The binder, an antibody Fv, covered a largely helical surface of YurK, a putative bacterial HTH-type transcriptional regulator. This surface mixed leucine and tyrosine side chains with glutamines and charged residues, and its loops offered exposed backbone for hydrogen bonding.

Target sequence: MLAPSMSKPHYLQLARQLTEGITQGRYPLGTLLPTELQLCELYGTSRHTVRAALNELQLLGLVSRRKNVGTRVTATQVRHGFQPTLA

Starting design: VH: QVQLQESGPGLVKPSETLSVTCTVSGGSISKSYNIWGWIRQPPGKGLEWIGSIDVVGNKSYNPSLKSRVTISVDTSKNQFSLKLSSVTAADTAVYYCAREEIKPPTTDSDFYSTPFAHWGQGTLVTVSS VL: DIQMTQSPSTLSASVGDSVTITCRASQSISTSLAWYQQKPGKAPKLLIYKASTLESGVPSRFSGSGSGTEFTLTISSLQPDDFATYYCQQDRQLPFTFGQGTKLEIK

Co-folded model of the target and the binder:
Amino acid sequence: MLAPSMSKPHYLQLARQLTEGITQGRYPLGTLLPTELQLCELYGTSRHTVRAALNELQLLGLVSRRKNVGTRVTATQVRHGFQPTLA
Amino acid sequence: QVQLQESGPGLVKPSETLSVTCTVSGGSISKSYNIWGWIRQPPGKGLEWIGSIDVVGNKSYNPSLKSRVTISVDTSKNQFSLKLSSVTAADTAVYYCAREEIKPPTTDSDFYSTPFAHWGQGTLVTVSS
Amino acid sequence: DIQMTQSPSTLSASVGDSVTITCRASQSISTSLAWYQQKPGKAPKLLIYKASTLESGVPSRFSGSGSGTEFTLTISSLQPDDFATYYCQQDRQLPFTFGQGTKLEIK
């Protein structure tokens, strides 16, 4: 019901929460994140939002995504010198 | 309104397995945004986080206990359980179950995890020969 | 692991006093800090999360501040119900860790 504001798209909010899970250690380096459907279940959100959030994590260098394998944590810190603009 | 209640054996012999169960009422254990945790407190001492399990089965354990700890969920009974193997007197404590909640975003806020806002009353487990 | 150190270990005060309890983290935890109150024989009760956000139903005489490595819980105008043990907890990284506690006693 509540859509994210222009400066806080819902998928970016989820991406930040997943980033916190990685940096906090809930999703350790080298392990797979929950599946897209499991993330929908955990966060009560649509598959489209989850996919967009995972693409954002990949853009930030935190995960790698591979068809039929899943999403693997490849780093535990956001790349230095890159700050997404959240308007 | 979610309520948590621990049940356990009270007394466990050294080298055996300690088992405590948390029964959740007033809501489903499988509801989105929930992370279910175990915390213990030796008598007269501070608090130690043992581990957590989320609604999709992802488990996290305190490294100090990881080799001895298993957390599991029984959705049919709306319960989650702690097993701690090879216990010693140092494992004597009040064992609490608790709920950590992921708060969804609003127009004014982001996602965030609320620390343990809901606790069971605790159950004392004594390790004694 | 992130160690959390509270001071003082014991604090004596009178009803109506204002008191401050300090919690120090061994490394930066940003604002990922919670405060709990615990009375004998009872489970801990969440007072404050994210360093300064008051949990619903907690009286406004409780306040928290700080970021990074240094945090405070302030209780203004102490009431008889406030004499308890207080714990801080970081939720920046697993394992979650708690301070050793501060016992607030009636003078």
């Amino acid at each position: 019901m509540l859509a994210p504001s222009m400066s806080k798209p819902h998928y970016l909010q989820l991406a930040r929460q997943l980033t916190e899970g990685i940096t906090q250690g809930r999703y350790p380096l080298g392990t797979l994140l929950p599946t897209e459907l499991q993330l929908c279940e955990l966060y009560g959100t649509s598959r489209h939002t989850v996919r967009a959030a995972l693409n954002e994590l990949q853009l930030l260098g935190l995960v790698s995504r591979r068809k039929n394998v899943g999403t693997r944590v490849t780093a535990t810190q956001v790349r230095h010198g890159f700050q997404p603009t959240l308007a | 309104q979610v309520q948590l209640q621990e049940s356990g054996p009270g007394l466990v012999k050294p080298s055996e397995t300690l088992s405590v169960t948390c029964t959740v009422s007033g809501g489903s254990i499988s509801k989105s945004y929930n992370i279910w945790g175990w915390i213990r407190q030796p008598p007269g001492k501070g608090l130690e986080w043992i581990g957590s399990i989320d609604v999709v089965g992802n488990k996290s354990y305190n490294p100090s206990l990881k080799s001895r700890v298993t957390i599991s969920v029984d959705t049919s009974k709306n319960q989650f359980s702690l097993k701690l193997s090879s216990v010693t007197a140092a494992d004597t404590a009040v064992y609490y179950c608790a709920r950590e909640e992921i708060k969804p975003p609003t127009t004014d806020s982001d996602f965030y995890s609320t620390p343990f806002a809901h606790w069971g009353q605790g159950t004392l487990v004594t390790v004694s020969s | 692991d992130i160690q959390m150190t509270q001071s003082p270990s014991t604090l004596s005060a009178s009803v109506g006093d204002s008191v401050t309890i300090t919690c120090r983290a061994s490394q930066s935890i940003s604002t990922s800090l919670a405060w709990y109150q615990q009375k004998p024989g009872k489970a801990p009760k969440l007072l404050i999360y994210k360093a300064s956000t008051l949990e619903s139903g907690v009286p406004s005489r409780f306040s928290g501040s700080g970021s990074g490595t240094e945090f405070t819980l302030t209780i203004s105008s102490l009431q008889p119900d406030d004499f308890a043990t207080y714990y801080c907890q970081q939720d920046r990284q697993l394992p979650f860790t708690f301070g050793q506690g501060t016992k607030l006693e009636i003078k």

All structures and binding effects described here were computed, and none was tested experimentally. The prefixes H: and L: mark the binder's heavy and light chains, target residues have no prefix, and numbering runs sequentially along each chain. Each mutant was built on and compared with the template, the best design up to that point.

The first mutant carried leucine in place of L:Arg92, a CDR-L3 residue that only grazed Gln24. It was a poorer predicted binder. Leucine made equally little contact, and the distant H:Pro105 lost its packing against His10. The local contacts did not explain the result.

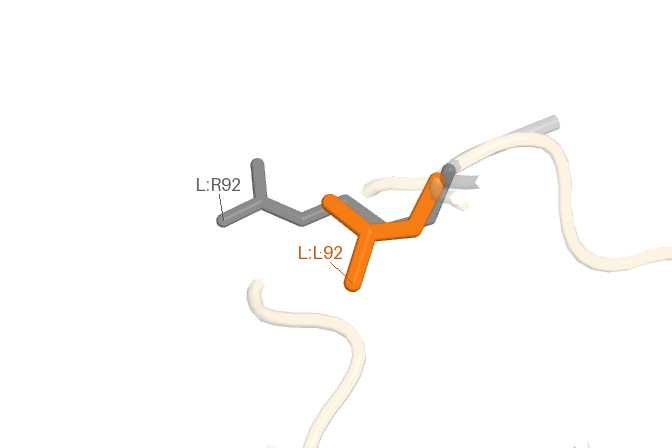
Leucine in place of L:Arg92, with no target residue near enough to draw; close-ups show old side chains in gray, new ones in orange and target residues in blue. Throughout, dashed lines are the polar contacts of just the one model drawn; the discussion ignores those that don't recur across predictions.

Histidine went in place of H:Phe111, whose ring in CDR-H3 lay against His10, Gln13, Leu14, Gln17 and Tyr43. This was predicted to weaken binding greatly. The binder could no longer be placed reliably on the target, perhaps because a smaller, more polar ring covered the nonpolar parts of this patch poorly.

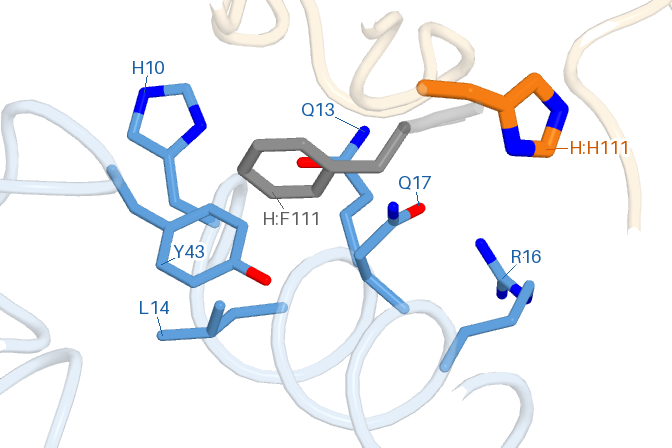
Histidine in place of H:Phe111, with target His10, Gln13, Leu14, Arg16, Gln17 and Tyr43.

In CDR-H2, asparagine was put in place of H:Ser60, which lightly brushed Arg26. The replacement was computed to be favorable, and this mutant became the template. Asparagine packed against Arg26 and hydrogen-bonded to its backbone, suggesting that the longer amide side chain spanned a gap that serine could not.

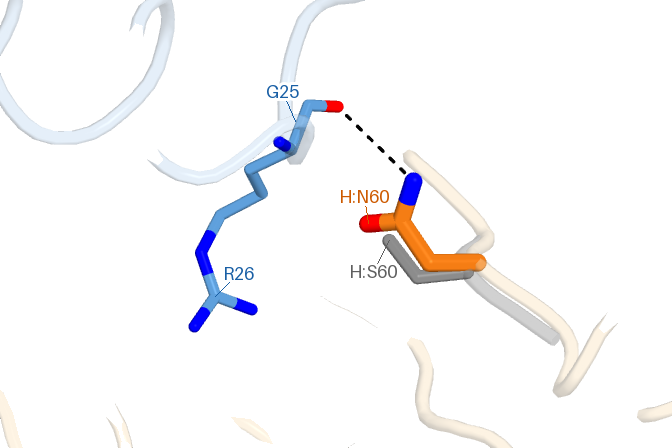
Asparagine in place of H:Ser60, with target Gly25 and Arg26.

The next mutant combined methionine in place of H:Ser52, at the edge of Arg26, with leucine in place of H:Phe111, on the patch around Leu14 and Tyr43. It was predicted to bind far worse. No dependable bound arrangement emerged. Loss of the aromatic ring was a plausible cause, but neither replacement was tried alone.

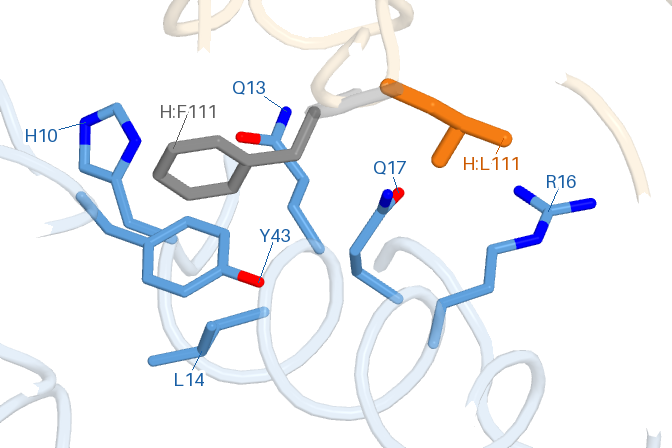
Leucine in place of H:Phe111, with target His10, Gln13, Leu14, Arg16, Gln17 and Tyr43.

Glutamate in place of H:Ser52 put a negative charge where serine had scarcely reached Arg26. It was expected to reduce affinity. A salt bridge to Arg26 did form, and H:Ile35 packed against that arginine, but H:Asn58 lost contact with Tyr27 and H:Pro105 with His10. Arg26 already had a partner in H:Glu100, so another carboxylate may not have repaid the cost of shedding its water.

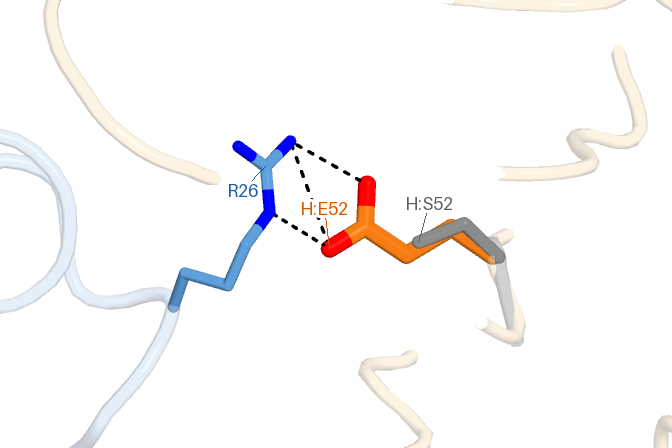
Glutamate in place of H:Ser52, with target Arg26.

Tyrosine in place of H:Phe111 added a hydroxyl to the ring that contacted Leu14, Tyr43 and their neighbors. The result was a much poorer predicted binder, whose position on the target was uncertain. Aromatic character alone seemed insufficient, and the hydroxyl may have lacked room or a hydrogen-bond partner.

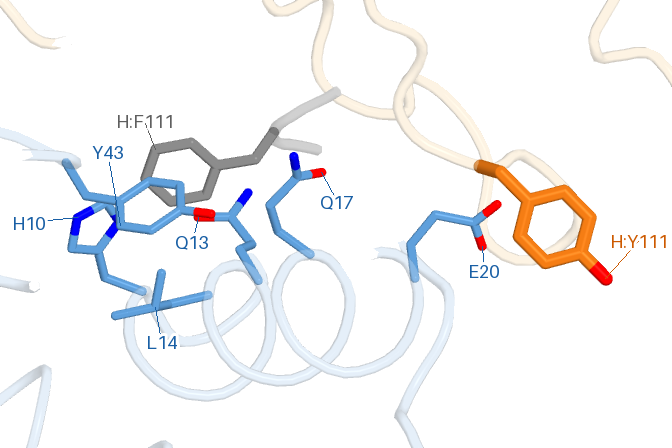
Tyrosine in place of H:Phe111, overlaid on the template's pose, with target His10, Gln13, Leu14, Gln17, Glu20 and Tyr43.

Two CDR-H3 replacements came together: tryptophan in place of H:Ile102, which rested on Leu42 and Tyr43, and tyrosine in place of H:Asp108, which had no consistent target contact. The pair was computed to be strongly unfavorable. Tryptophan kept that packing and hydrogen-bonded to the Leu42 backbone, while the new tyrosine met Gln13. However, the binder shifted, and H:Ser32 and H:Tyr33 lost their hydrogen bonds to the backbone of Glu41, Leu42 and Tyr43. Those losses probably outweighed the new contacts, though neither replacement could be singled out.

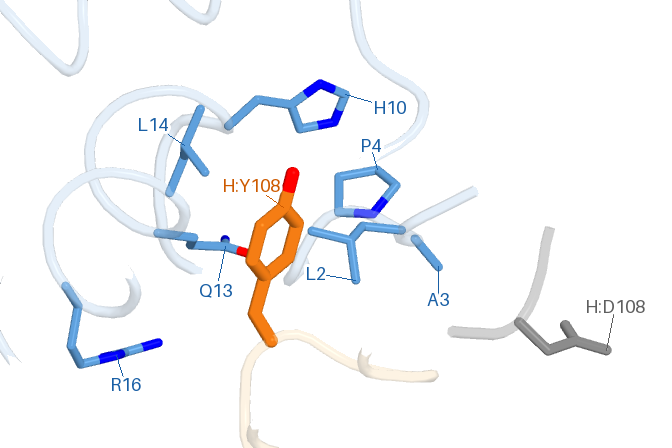
Tyrosine in place of H:Asp108, with the template overlaid on the new pose and target residues including His10, Gln13, Leu14 and Arg16.

Lysine was tried in place of H:Ser109, whose backbone hydrogen-bonded to Gln13. Predicted binding was essentially unchanged, and the template was kept. Lysine only skimmed Gln13, but H:Asp110 gained a hydrogen bond to it, possibly offsetting the lost one.

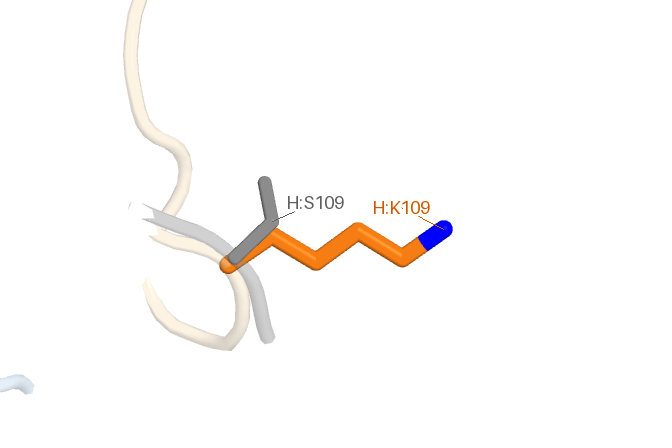
Lysine in place of H:Ser109, with no target residue near enough to draw.

Phenylalanine in place of H:Ser32, the CDR-H1 residue bonded to the Glu41 backbone, was paired with tyrosine in place of H:Phe111, on the Leu14 patch. Together they were predicted to weaken binding sharply. The modeled complex was too uncertain to interpret. Tyrosine alone had already been very unfavorable, so the effect at H:32 remained unknown.

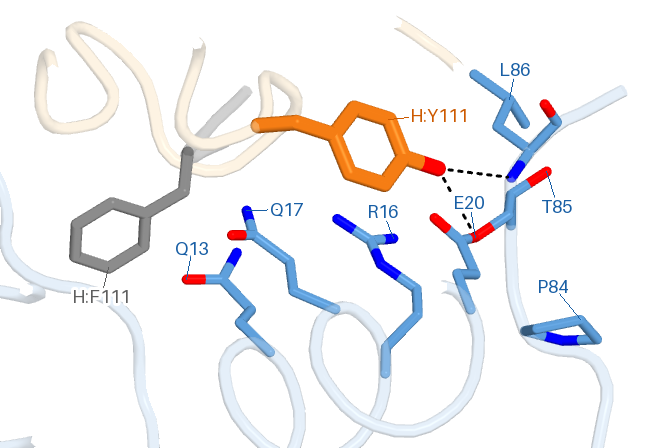
Tyrosine in place of H:Phe111, with target Gln13, Arg16, Gln17, Glu20, Pro84, Thr85 and Leu86.

Asparagine in place of H:Ile102 made the side chain facing Leu42 and Tyr43 polar. This mutant was predicted to bind worse. Asparagine gave up that packing and hydrogen-bonded to Gln17. Other contacts appeared, but CDR-H2 lost interactions with Arg26, Tyr27 and Pro34. A hydrogen bond was apparently a poor exchange for nonpolar cover over Leu42 and Tyr43.

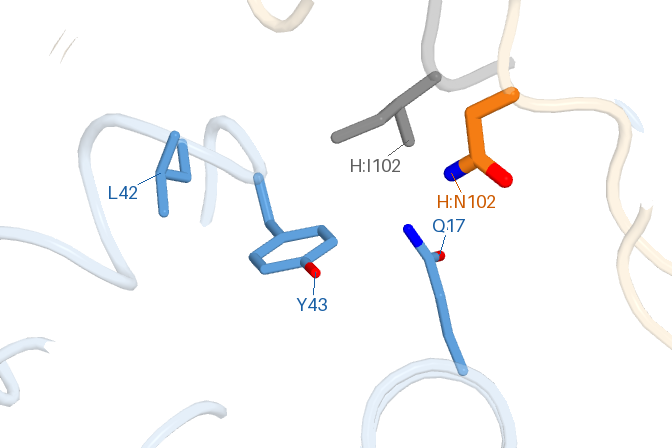
Asparagine in place of H:Ile102, with target Gln17, Leu42 and Tyr43.

Aspartate went in place of L:Leu94, which leaned on Arg26 and shared a backbone-to-backbone hydrogen bond with Gln24. The replacement was expected to reduce affinity substantially, and it left no trustworthy model of the complex. Although an acid can pair with arginine, this position probably needed nonpolar bulk against the long side chain of Arg26.

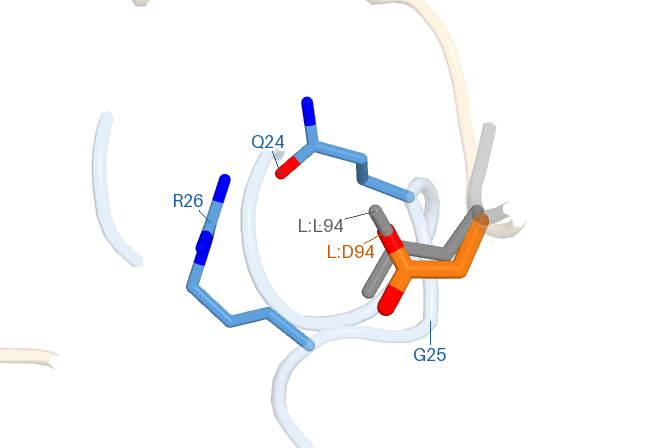
Aspartate in place of L:Leu94, overlaid on the template's pose, with target Gln24, Gly25 and Arg26.

Another mutant had leucine in place of H:Ile102, the partner of Leu42 and Tyr43, and lysine in place of H:Tyr112, which just reached Gln17. It was a better predicted binder, and both replacements joined H:Asn60 in the template. Leucine kept the old packing and extended it to Gln17, while lysine made no lasting target contact. H:Ile35 gained packing against Arg26, whereas H:Pro105 drew away from Gln13, and H:Phe111 from His10 and Gln13. Leucine's different branching may have fitted better, but the two contributions were not separated.

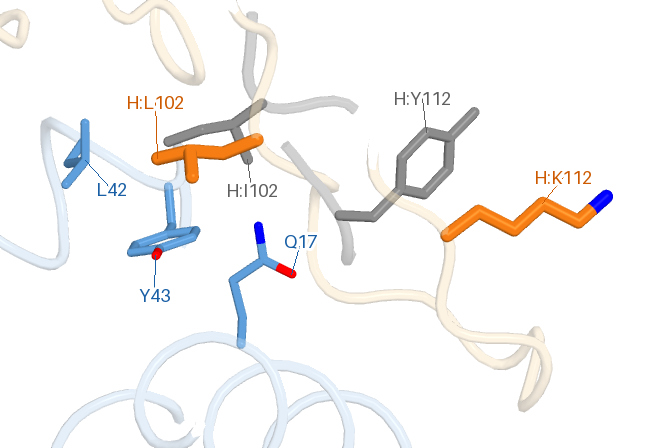
Leucine in place of H:Ile102 and lysine in place of H:Tyr112, with target Gln17, Leu42 and Tyr43.

Arginine was then put in place of H:Asn60, which lay against Arg26 and bonded to its backbone. This was computed to be highly unfavorable. No clear binding geometry remained, plausibly because a long, positive side chain crowded and repelled Arg26 where the compact, neutral amide had fitted.

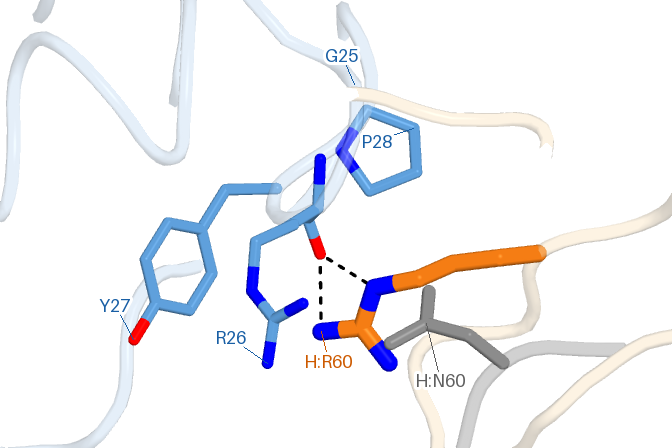
Arginine in place of H:Asn60, with target Gly25, Arg26, Tyr27 and Pro28.

Phenylalanine in place of H:Leu102 enlarged the side chain touching Gln17, Leu42 and Tyr43. The mutant was predicted to bind about as well as the template and was not carried forward. The ring retained only the Gln17 contact, and the binder shifted so that H:Tyr33 met Met1 and Leu2. These gains may have balanced the lost packing.

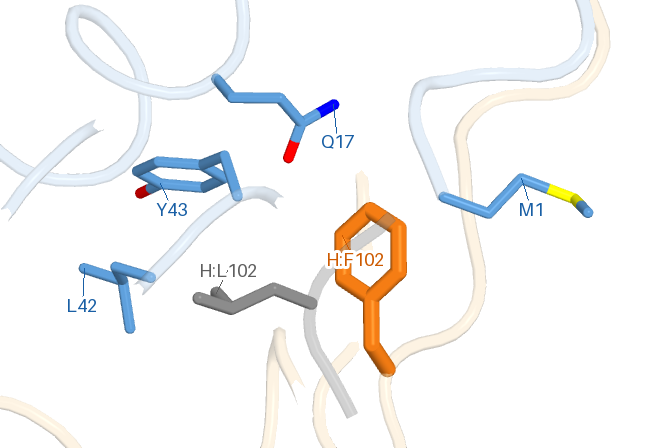
Phenylalanine in place of H:Leu102, with target Met1, Gln17, Leu42 and Tyr43.

Tryptophan went in place of H:Ser109, by now only in glancing contact with Gln13. It was predicted to weaken binding severely. The binder had no well-defined placement. Since flexible lysine had been tolerated here in an earlier template, the rigid bulk of the indole ring was the likelier problem than length.

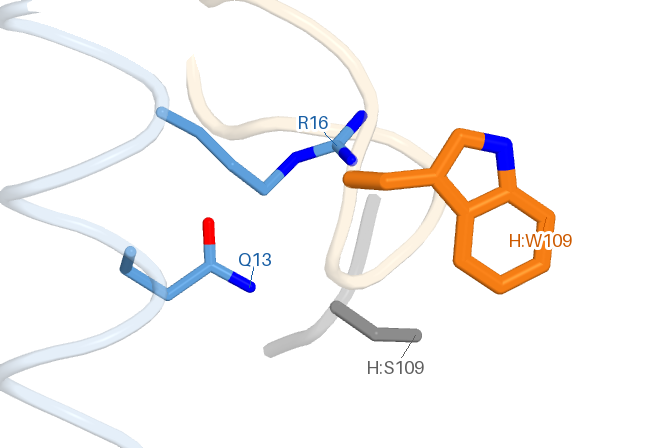
Tryptophan in place of H:Ser109, overlaid on the template's pose, with target Gln13 and Arg16.

Alanine was put in place of H:Ser113, which had hydrogen-bonded to Gln17 in the starting design but merely brushed Glu20 in the template. The replacement was expected to enhance affinity and was kept. Alanine had no persistent target contact, yet H:Thr106 now packed against His10, the H:Thr107 backbone bonded to Gln13, and H:Tyr33 reached Gly44. The benefit was probably indirect, through a change in how CDR-H3 settled.

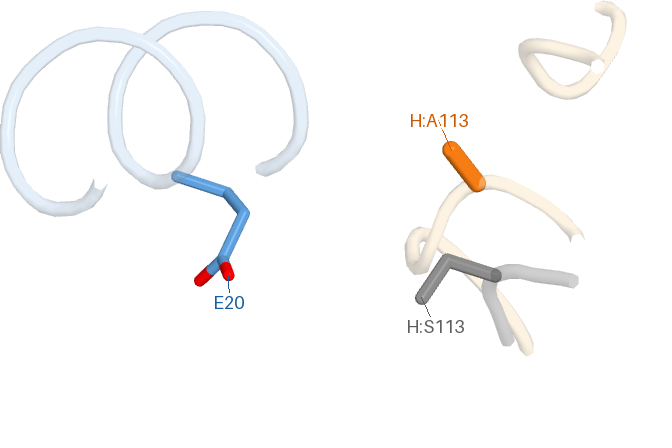
Alanine in place of H:Ser113, with target Glu20.

That mutant was the best design overall and a far better predicted binder than the starting one. It carried H:Asn60, H:Leu102, H:Lys112 and H:Ala113. In its confidently modeled interface, H:Lys112 formed a salt bridge with Glu20, H:Phe111 lay against Arg16 and Gln17, and H:Pro105 covered Leu14, Tyr43 and Thr45.

Final design: VH: QVQLQESGPGLVKPSETLSVTCTVSGGSISKSYNIWGWIRQPPGKGLEWIGSIDVVGNKNYNPSLKSRVTISVDTSKNQFSLKLSSVTAADTAVYYCAREELKPPTTDSDFKATPFAHWGQGTLVTVSS VL: DIQMTQSPSTLSASVGDSVTITCRASQSISTSLAWYQQKPGKAPKLLIYKASTLESGVPSRFSGSGSGTEFTLTISSLQPDDFATYYCQQDRQLPFTFGQGTKLEIK

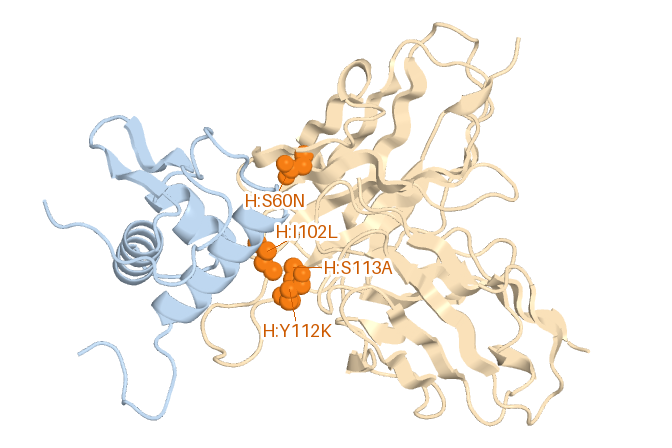
The whole final complex, with the target pale blue, the binder pale orange and side chains that differ from the start as orange spheres.

Taken together, the predictions favored a binder that combined hydrogen bonds to the target's backbone with well-fitted nonpolar side chains. H:Ser32 and H:Tyr33 held the backbone from Glu41 to Tyr43, while H:Val55, H:Val56 and a hydrophobic residue such as leucine at H:102 covered Leu42. Around Gln24 and Arg26, the favored arrangement was a neutral amide at H:60, a small serine at H:52 and leucine at L:94, alongside the H:Glu100 salt bridge. In CDR-H3 it was phenylalanine at H:111 and alanine at H:113, with lysine at H:112 able to reach Glu20. The predictions disfavored more polar rings at H:111, a small polar residue at H:102, rigid bulk at H:109 and leucine at L:92. They also disfavored added charge of either sign beside Arg26, and new contacts that came at the expense of the CDR-H1 hydrogen bonds.